# A nanobody against a bacterial mRNA interferase

The surface covered by this nanobody had two adjoining parts. One was a loop and strand of the target, a bacterial mRNA interferase, where nonpolar side chains lay beside a lysine and an aspartate. The other was a helix lined with glutamates, threonines and small or branched hydrophobic residues. All structures and binding effects described here came from computation, and none is an experimental finding.

Target sequence: MTAVYLRRDVVDVILDPRVGSEQKGTRPCLIVQNDVGNQYAPTTIVVPFTDLKNVKKMYPTLVKVDAGEGGLALDSAALCAQIVTIDKSRIKKKRGTVSETTMEEIEEALKISLDLH

Starting nanobody sequence: QVQLVESGGGSVQAGGSLRLSCAASGTISGVVIYGWFRQAPGKEREGVAALRTTSGKTYYADSVKGRFTVSLDNAKNTVYLQMNSLKPEDTALYYCAAATFLTSRRLKSSNYLYWGQGTQVTVSA

In silico complex, binder last:
Amino acid sequence: MTAVYLRRDVVDVILDPRVGSEQKGTRPCLIVQNDVGNQYAPTTIVVPFTDLKNVKKMYPTLVKVDAGEGGLALDSAALCAQIVTIDKSRIKKKRGTVSETTMEEIEEALKISLDLH
Amino acid sequence: QVQLVESGGGSVQAGGSLRLSCAASGTISGVVIYGWFRQAPGKEREGVAALRTTSGKTYYADSVKGRFTVSLDNAKNTVYLQMNSLKPEDTALYYCAAATFLTSRRLKSSNYLYWGQGTQVTVSA
């Protein structure tokens, strides 16, 4: 059995759609799927992080996450408009876990992105 | 860009009340949080209260909990800070601020992009 990755975990994910000999496009991502799905489904749902300095404009769907939180090496933005379902085989390792207070902001940004109230 | 204009400052005796107003204008549809900050002479600027525009959820510094209330009138695009049971320690220049992104550090001034010029509150013993 593969390791179970849980909601709020920061994980390294291969987001390149190609299946090939060279692995490019590994990014830190935040798991946002509920933990029943995380335990039993072959897939999970993630949002990617980007280095904060790559952000050209600050949008309501962005959540700033400070360096060190969740094992992130740099000040980062969670891109909550880029919600992606992935096969769990794309997860390479866990970096850490974000705080509950950060997850509250992620949840708010997801609601904005999906027009939920 | 977002413009913020504070009003409602003044002098009051300890135990009194004041209500500060912050009129927001410009490209305000992207604002996700409004904050109130204050700076006393010789001290660093500190976060007082914040309000998330999408849910209405509020956050307060421990020094003002139970005494201050932040609110938003969406029809007027105006943020209020109701200050009750004022103490001489509340004397400061009060600033309204706004941000267009979310963070768990809601009372940290470096996370706010837009600032008003401030309104003075003076509380005498």
């Amino acid at each position: 059995m593969t390791a179970v990755y849980l909601r709020r975990d920061v994980v390294d994910v291969i987001l390149d759609p190609r299946v090939g000999s060279e692995q490019k496009g590994t990014r830190p991502c935040l798991i946002v799927q509920n933990d029943v799905g995380n335990q039993y489904a072959p897939t999970t749902i993630v949002v990617p992080f980007t280095d904060l300095k790559n952000v050209k404009k600050m949008y309501p769907t962005l959540v700033k996450v400070d360096a060190g939180e969740g094992g992130l090496a740099l000040d980062s933005a969670a891109l909550c408009a880029q919600i992606v379902t992935i096969d769990k085989s794309r997860i390479k390792k866990k970096r850490g876990t974000v705080s509950e207070t950060t997850m509250e902001e992620i949840e708010e940004a997801l609601k904005i992105s999906l027009d939920l109230h | 860009q977002v413009q913020l204009v504070e009003s409602g400052g003044g002098s009051v005796q300890a135990g009194g009340s004041l209500r500060l107003s912050c009129a927001a204008s410009g490209t305000i549809s992207g604002v996700v949080i409004y904050g109130w900050f204050r700076q006393a002479p010789g001290k660093e600027r500190e976060g007082v209260a914040a309000l998330r525009t999408t849910s209405g959820k509020t956050y307060y510094a421990d020094s003002v909990k139970g005494r201050f209330t932040v609110s938003l009138d969406n029809a007027k695009n105006t943020v209020y800070l109701q200050m009750n049971s004022l103490k001489p320690e509340d004397t400061a220049l009060y600033y309204c601020a706004a941000a267009t992104f979310l963070t768990s550090r809601r009372l940290k001034s470096s996370n706010y992009l837009y600032w008003g010029q401030g309104t003075q509150v003076t509380v005498s013993a």

Residues are numbered sequentially along each chain, with no antibody numbering scheme. The target's loop and strand ran from Met58 to Asp66, and the helical part of the site from Thr101 to Ile112. At the start, the nanobody's CDR3 lay across both, with the backbone of its Leu102 hydrogen-bonded to the backbone of target Leu62 and Lys64. CDR1 touched the target's loop, and CDR2 faced the helix.

Each round made substitutions in the template, meaning the best design up to that point, and was compared with it. All substitutions were in the nanobody.

## The loop and the helix at the edges of the site

In round 1, what Gly30→Leu/Leu113→Gln produced was tighter predicted binding. Gly30 in CDR1 had only grazed target Pro60, whereas leucine packed against it. A proline ring offers a nonpolar surface that glycine has no side chain to cover, so this was a plausible source of the gain. In CDR3, Leu113 had made no lasting contact, and glutamine just brushed target Met58. The two effects could not be separated, and both substitutions entered the template.

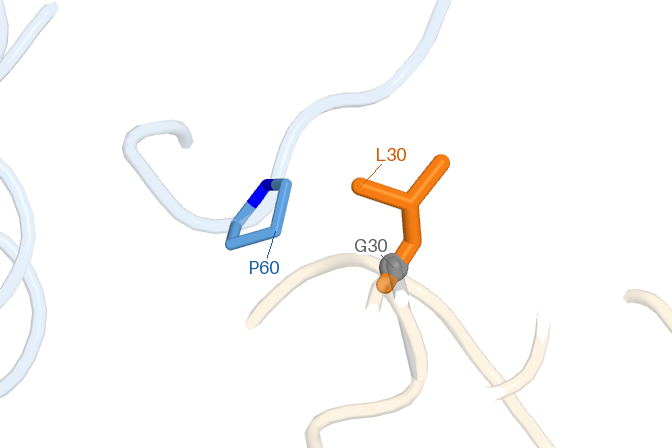
Gly30→Leu is shown beside target Pro60, with the old side chain in gray, the new one in orange and target residues in blue, as in all the close-ups. Dashes in these pictures mark polar contacts in a single prediction; the description keeps to bonds found in a majority of the models.

In the Thr54→Pro/Tyr59→Asn/Thr103→Ile variant of round 2, the predicted interaction was greatly weakened. Thr54 in CDR2 had hydrogen-bonded to target Glu108. Nanobody Tyr59 had lightly touched target Glu105, and Thr103 in CDR3 had grazed Lys64 and Glu105. The variant could not be placed reliably on the target, so its contacts were unknown. Proline lacks threonine's hydroxyl and restricts the backbone, but any of the three changes could have been responsible. The template was kept.

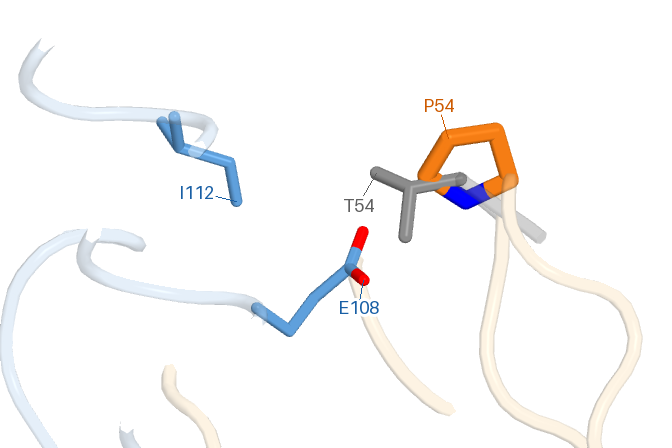
Thr54→Pro is shown with target Glu108 and Ile112.

## CDR3 between the strand and the helix

The Thr100→Val/Leu102→Tyr variant of round 3 was expected to bind far worse than the template. Thr100 had donated a hydrogen bond to the backbone of target Met58, which valine, similar in shape but without a hydroxyl, cannot do. Leu102 had paired with the target's strand while packing on Glu105, Glu108 and Ala109 of the helix. No dependable model of the complex emerged. Losing one hydroxyl and pushing another into a closely packed site were both possible causes, and neither substitution was retained.

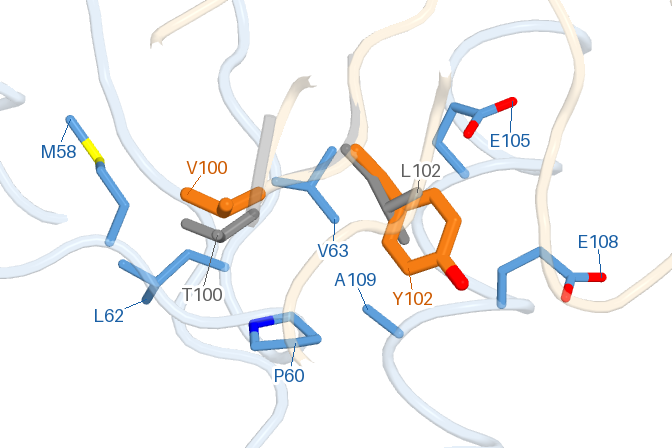
Thr100→Val/Leu102→Tyr is shown with target Met58, Pro60, Leu62, Val63, Glu105, Glu108 and Ala109.

Applied to the template in round 4, Phe101→Ile/Ser104→Thr strongly disfavored binding in the model. Nanobody Phe101 had rested on target Met58 and Lys64; isoleucine touched Met58 and Leu62 but no longer Lys64. A flat ring may suit the long aliphatic stem of a lysine better than a short branched chain does. At position 104, threonine kept serine's packing on target Thr101 and added Thr102. Elsewhere, Leu102 lost its packing on target Glu105, and Arg106 lost its salt bridge to Glu104. The variant was set aside.

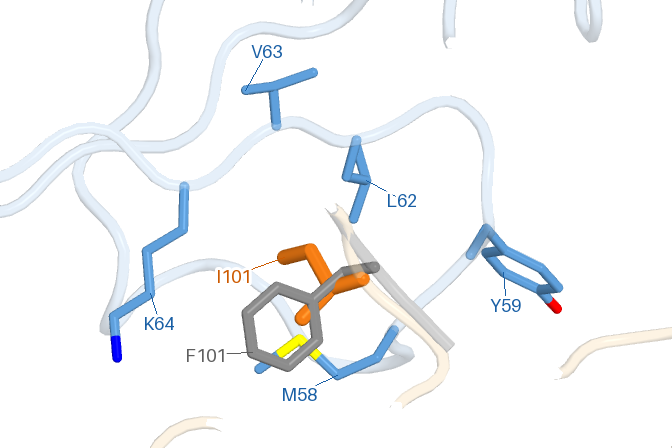
Phe101→Ile is shown with target Met58, Tyr59, Leu62, Val63 and Lys64.

Round 5 tested Ile33→Tyr/Leu102→Phe, which was classed as enhancing predicted affinity. Ile33 in CDR1 had no persistent contact, while tyrosine both hydrogen-bonded to target Glu105 and packed against it. Phe102 preserved leucine's backbone pairing and helix contacts and also reached target Pro60, Val63 and Ile112, suggesting that the ring filled the space between strand and helix more completely. Neighboring Phe101 gained packing on target Leu62. Either substitution could have helped, and the pair became part of the template.

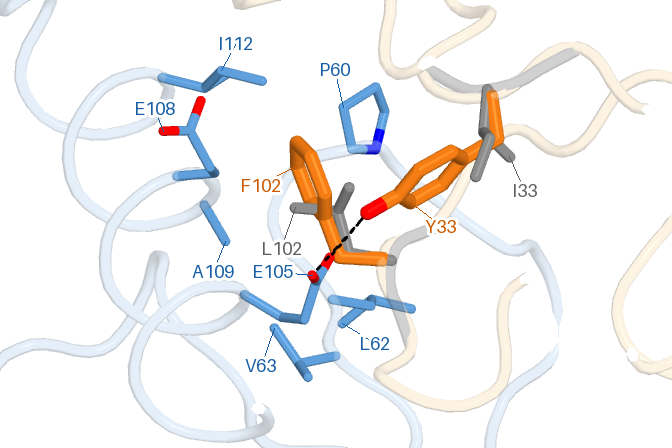
Ile33→Tyr/Leu102→Phe is shown with target Pro60, Leu62, Val63, Glu105, Glu108, Ala109 and Ile112.

## The acidic face of the helix

The interaction made by the Arg52→Tyr/Gln113→Met variant of round 6 lost much of the template's predicted strength. Arg52 in CDR2 had formed salt bridges with target Glu105 and Glu108. Tyrosine still packed on Glu108 and hydrogen-bonded to it, but offered no positive charge to this acidic patch. Tyr33's packing on Glu105, Thr54's bond to Glu108 and Arg106's bridge to Glu104 disappeared too. Met113 packed on target Met58, which glutamine had only brushed, but this apparently did not compensate. The template stood.

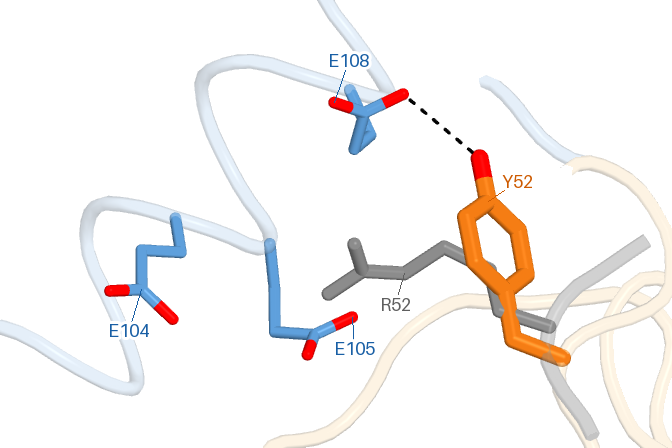
Arg52→Tyr is shown with target Glu104, Glu105 and Glu108.

In round 7, Ser55→Asp/Ala99→Met/Ser104→Val produced tighter computed binding. Ser104 had packed on target Thr101 and hydrogen-bonded to Thr102; valine packed on both, as suits the methyl-bearing sides of threonines. The backbone of nanobody Thr103 gained a hydrogen bond to target Glu105, and nanobody Lys108 was no longer near the like-charged target Lys64, although Arg106 lost its bridge to Glu104. Position 99 had no steady contact before or after, and Asp55 brought a negative charge near target Glu108, where serine had made no lasting contact. The contacts thus explained the gain only in part. All three substitutions were carried forward.

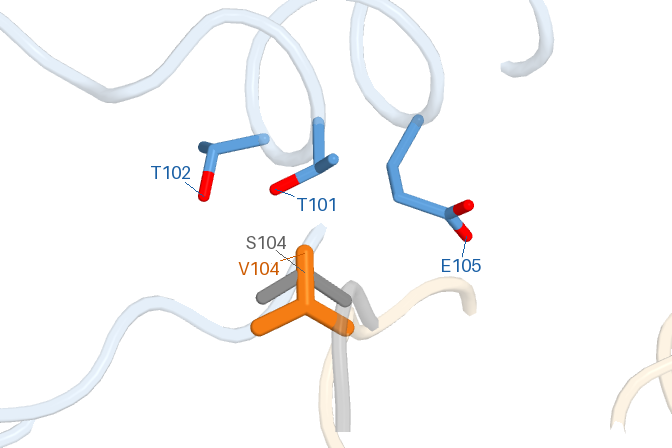
Ser104→Val is shown with target Thr101, Thr102 and Glu105.

## The aromatic pair in CDR3 and its neighbors

In the Arg52→Lys/Asp55→Ser/Phe101→Trp variant of round 8, the modelled interaction was weakened. Lys52 bridged to target Glu105 and Glu108 but lacked arginine's packing on Glu108, while Ser55 removed the close pairing of negative charges. Trp101 kept phenylalanine's partners and also reached target Leu52. Against these apparent gains, Tyr33 lost its packing on Glu105, Lys57 its salt bridge to Glu104, and Thr103 its backbone bond to Glu105. Nanobody Lys108 was also near target Lys64 again. The helix side of the interface may have loosened, and the variant was not adopted.

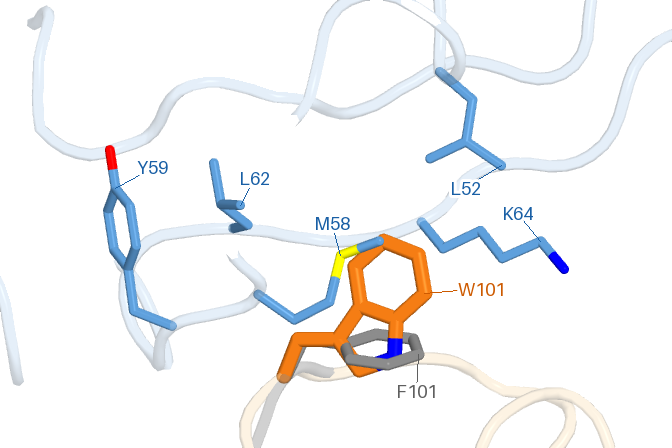
Phe101→Trp is shown with target Leu52, Met58, Tyr59, Leu62 and Lys64.

The Phe101→Glu/Phe102→Lys variant of round 9 was predicted to bind far worse. Together, the two rings had covered much of the target's loop, strand and helix, and without them no reliable binding position was found. Although target Lys64 and the glutamates offered opposite charges nearby, the rings had been engaged in packing, and burying charged groups in their place would probably cost too much lost hydration. Both phenylalanines stayed.

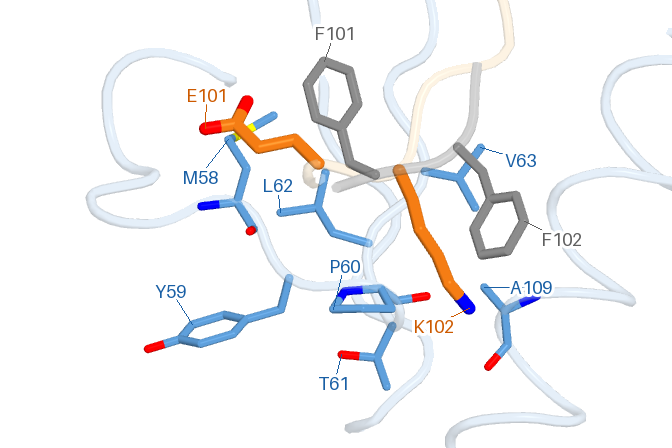
Phe101→Glu/Phe102→Lys, laid onto the template's pose, is shown with target Met58 through Val63 and Ala109.

Applied to the template in round 10, Val32→Leu/Phe102→Trp heavily disfavored predicted binding. Leu32 in CDR1 packed on target Pro60 as valine had. Trp102 kept the backbone pairing and most of phenylalanine's contacts, but exchanged packing on Pro60 for a hydrogen bond to its backbone. Around it, Tyr33 lost packing on target Glu105, and Arg52 and Thr54 lost their contacts with Glu108. The larger side chains may have crowded these neighbors away from the helix. Neither was kept.

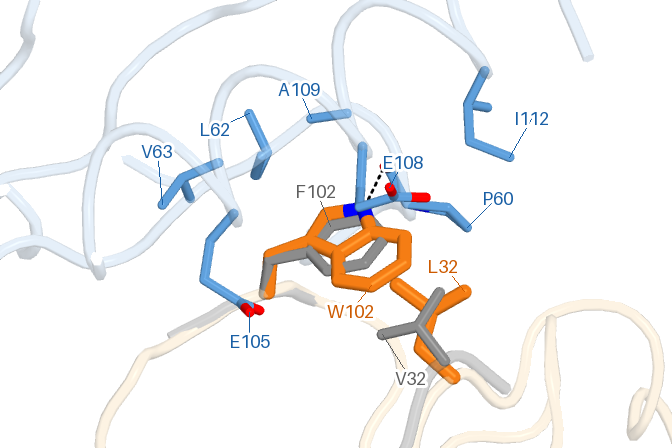
Val32→Leu/Phe102→Trp is shown with target Pro60, Leu62, Val63, Glu105, Glu108, Ala109 and Ile112.

Round 11 brought Phe101→Trp/Thr103→Arg, classed as sharply reducing predicted affinity. Phe101 had packed on target Met58, Leu62 and Lys64, and the backbone of Thr103 had bonded to Glu105. The variant's placement was too uncertain to read new contacts. Since Trp101 had allowed a defined complex in round 8, suspicion fell on the long, positive arginine near target Lys64, though the other substitutions differed between those rounds. The template was unchanged.

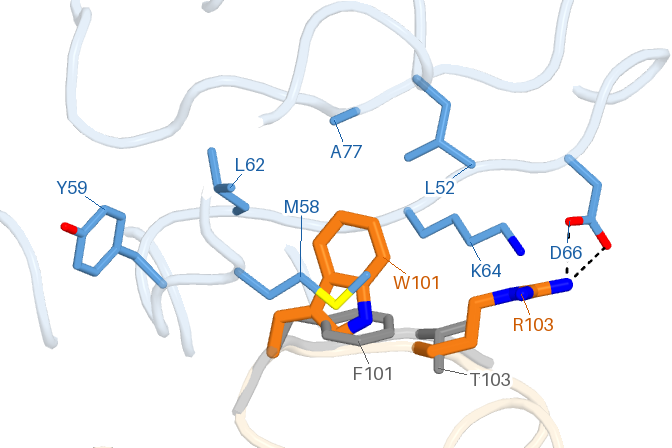
Phe101→Trp/Thr103→Arg is shown with target Leu52, Met58, Tyr59, Leu62, Lys64, Asp66 and Ala77.

The interaction made by the Phe101→Leu/Val104→Ile/Arg105→Ser variant of round 12 lost strength in the prediction. Leu101 packed on target Met58 and Leu62 but, like isoleucine earlier, missed Lys64. Ile104 touched the same threonines as valine. Ser105 replaced arginine's salt bridge to target Asp66 with a hydrogen bond, giving up the charge pairing. Gln113 gained packing on Met58, but the reduced hold on the Lys64 and Asp66 end of the site plausibly mattered more. The variant was dropped.

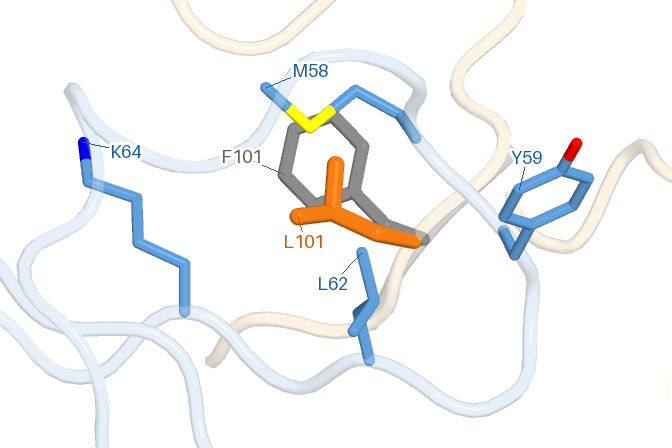
Phe101→Leu is shown with target Met58, Tyr59, Leu62 and Lys64.

In round 13, Leu30→Gly/Asp55→Ser/Phe102→Leu, which restored three starting residues, produced weaker predicted binding. Gly30 again only grazed target Pro60. Leu102 kept the backbone pairing but lost the ring's packing on Pro60, Glu105 and Ile112, and Tyr33 stopped packing on Glu105. With serine at 55, the charge conflict was gone, Arg52 regained its bridge to Glu108 and Thr54 packed on Ile112. The lost nonpolar coverage seemed to outweigh these gains, and the template was retained.

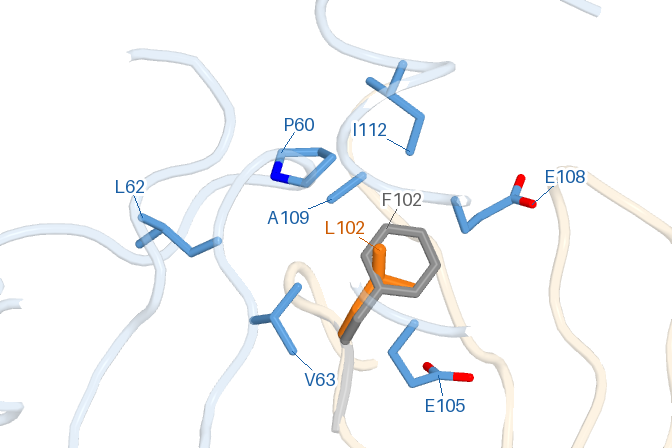
Phe102→Leu is shown with target Pro60, Leu62, Val63, Glu105, Glu108, Ala109 and Ile112.

## Around target Glu105

In the Tyr33→Val/Thr103→Val variant of round 14, the computed interaction was greatly weakened. Val33 made no steady contact, forfeiting tyrosine's hydrogen bond and packing on target Glu105. Val103 packed on target Lys64, but the backbone bond from this position to Glu105 was gone. Both changes therefore withdrew support from the same glutamate, a likely reason for the loss. Neither entered the template.

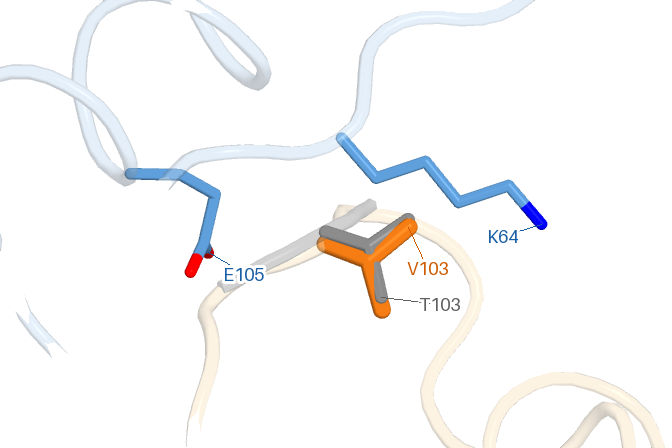
Thr103→Val is shown with target Lys64 and Glu105.

The Tyr33→His/Tyr59→Phe variant of round 15 was expected to bind worse. His33 still hydrogen-bonded to target Glu105, but its smaller ring did not pack there. Nanobody Phe59, lacking tyrosine's hydroxyl, lost a faint contact with the same residue. This suggested that a hydrogen bond alone did not replace tyrosine at 33, though position 59 may have contributed. The template remained as it was.

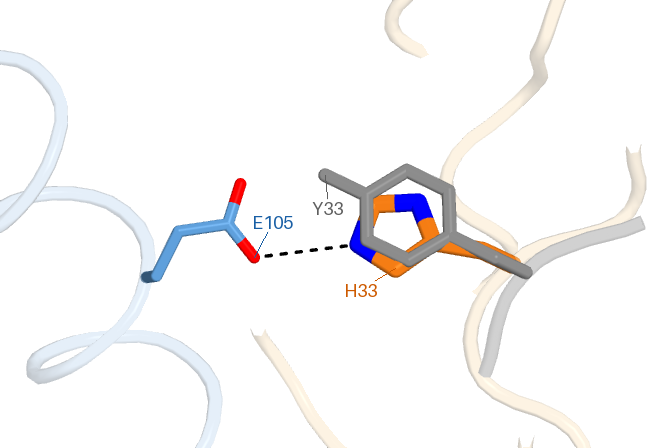
Tyr33→His is shown with target Glu105.

## The resulting design and the target's preferences

The best design was the template established in round 7, carrying Gly30→Leu/Ile33→Tyr/Ser55→Asp/Ala99→Met/Leu102→Phe/Ser104→Val/Leu113→Gln. It was predicted to bind far better than the starting nanobody, and its interface was modelled with confidence.

Final nanobody sequence: QVQLVESGGGSVQAGGSLRLSCAASGTISLVVYYGWFRQAPGKEREGVAALRTTDGKTYYADSVKGRFTVSLDNAKNTVYLQMNSLKPEDTALYYCAAMTFFTVRRLKSSNYQYWGQGTQVTVSA

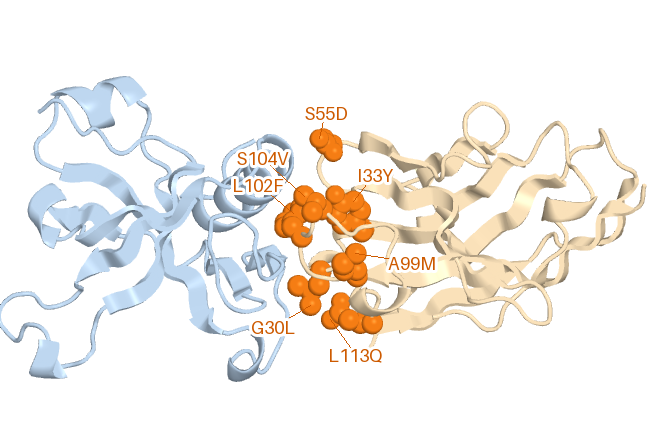
The whole final complex is shown with the target in pale blue, the nanobody in pale orange and side chains that differ from the start as orange spheres.

Because substitutions always came in groups, the preference at any single position remained an inference. At the center, the predictions favored a CDR3 whose backbone paired with target Leu62 and Lys64, with Phe102 filling the space between strand and helix and Phe101 covering Met58, Leu62 and Lys64. Nonpolar side chains suited the edges, with Leu30 and Val32 on target Pro60 and Val104 on target Thr101 and Thr102.

On the acidic helix, the predictions favored hydrogen-bond donors and positive charges: Tyr33, Arg52 and Arg106 at target Glu105, Thr54 at Glu108, and Lys57 at Glu104. Along the loop and strand, Thr100 bonded to the backbone of target Met58, Asn111 to Lys64, and Arg105 paired with Asp66. Asp55 and Met99 were carried along without evidence that either helped by itself.

The predictions argued against aliphatic, charged or bulkier replacements for either phenylalanine, against smaller residues at 33, and against exchanging Arg52 for tyrosine or lysine. Every variant that replaced Thr103 also fared far worse. Above all, they disfavored gaining a local contact at the expense of the network around target Glu105 and Glu108.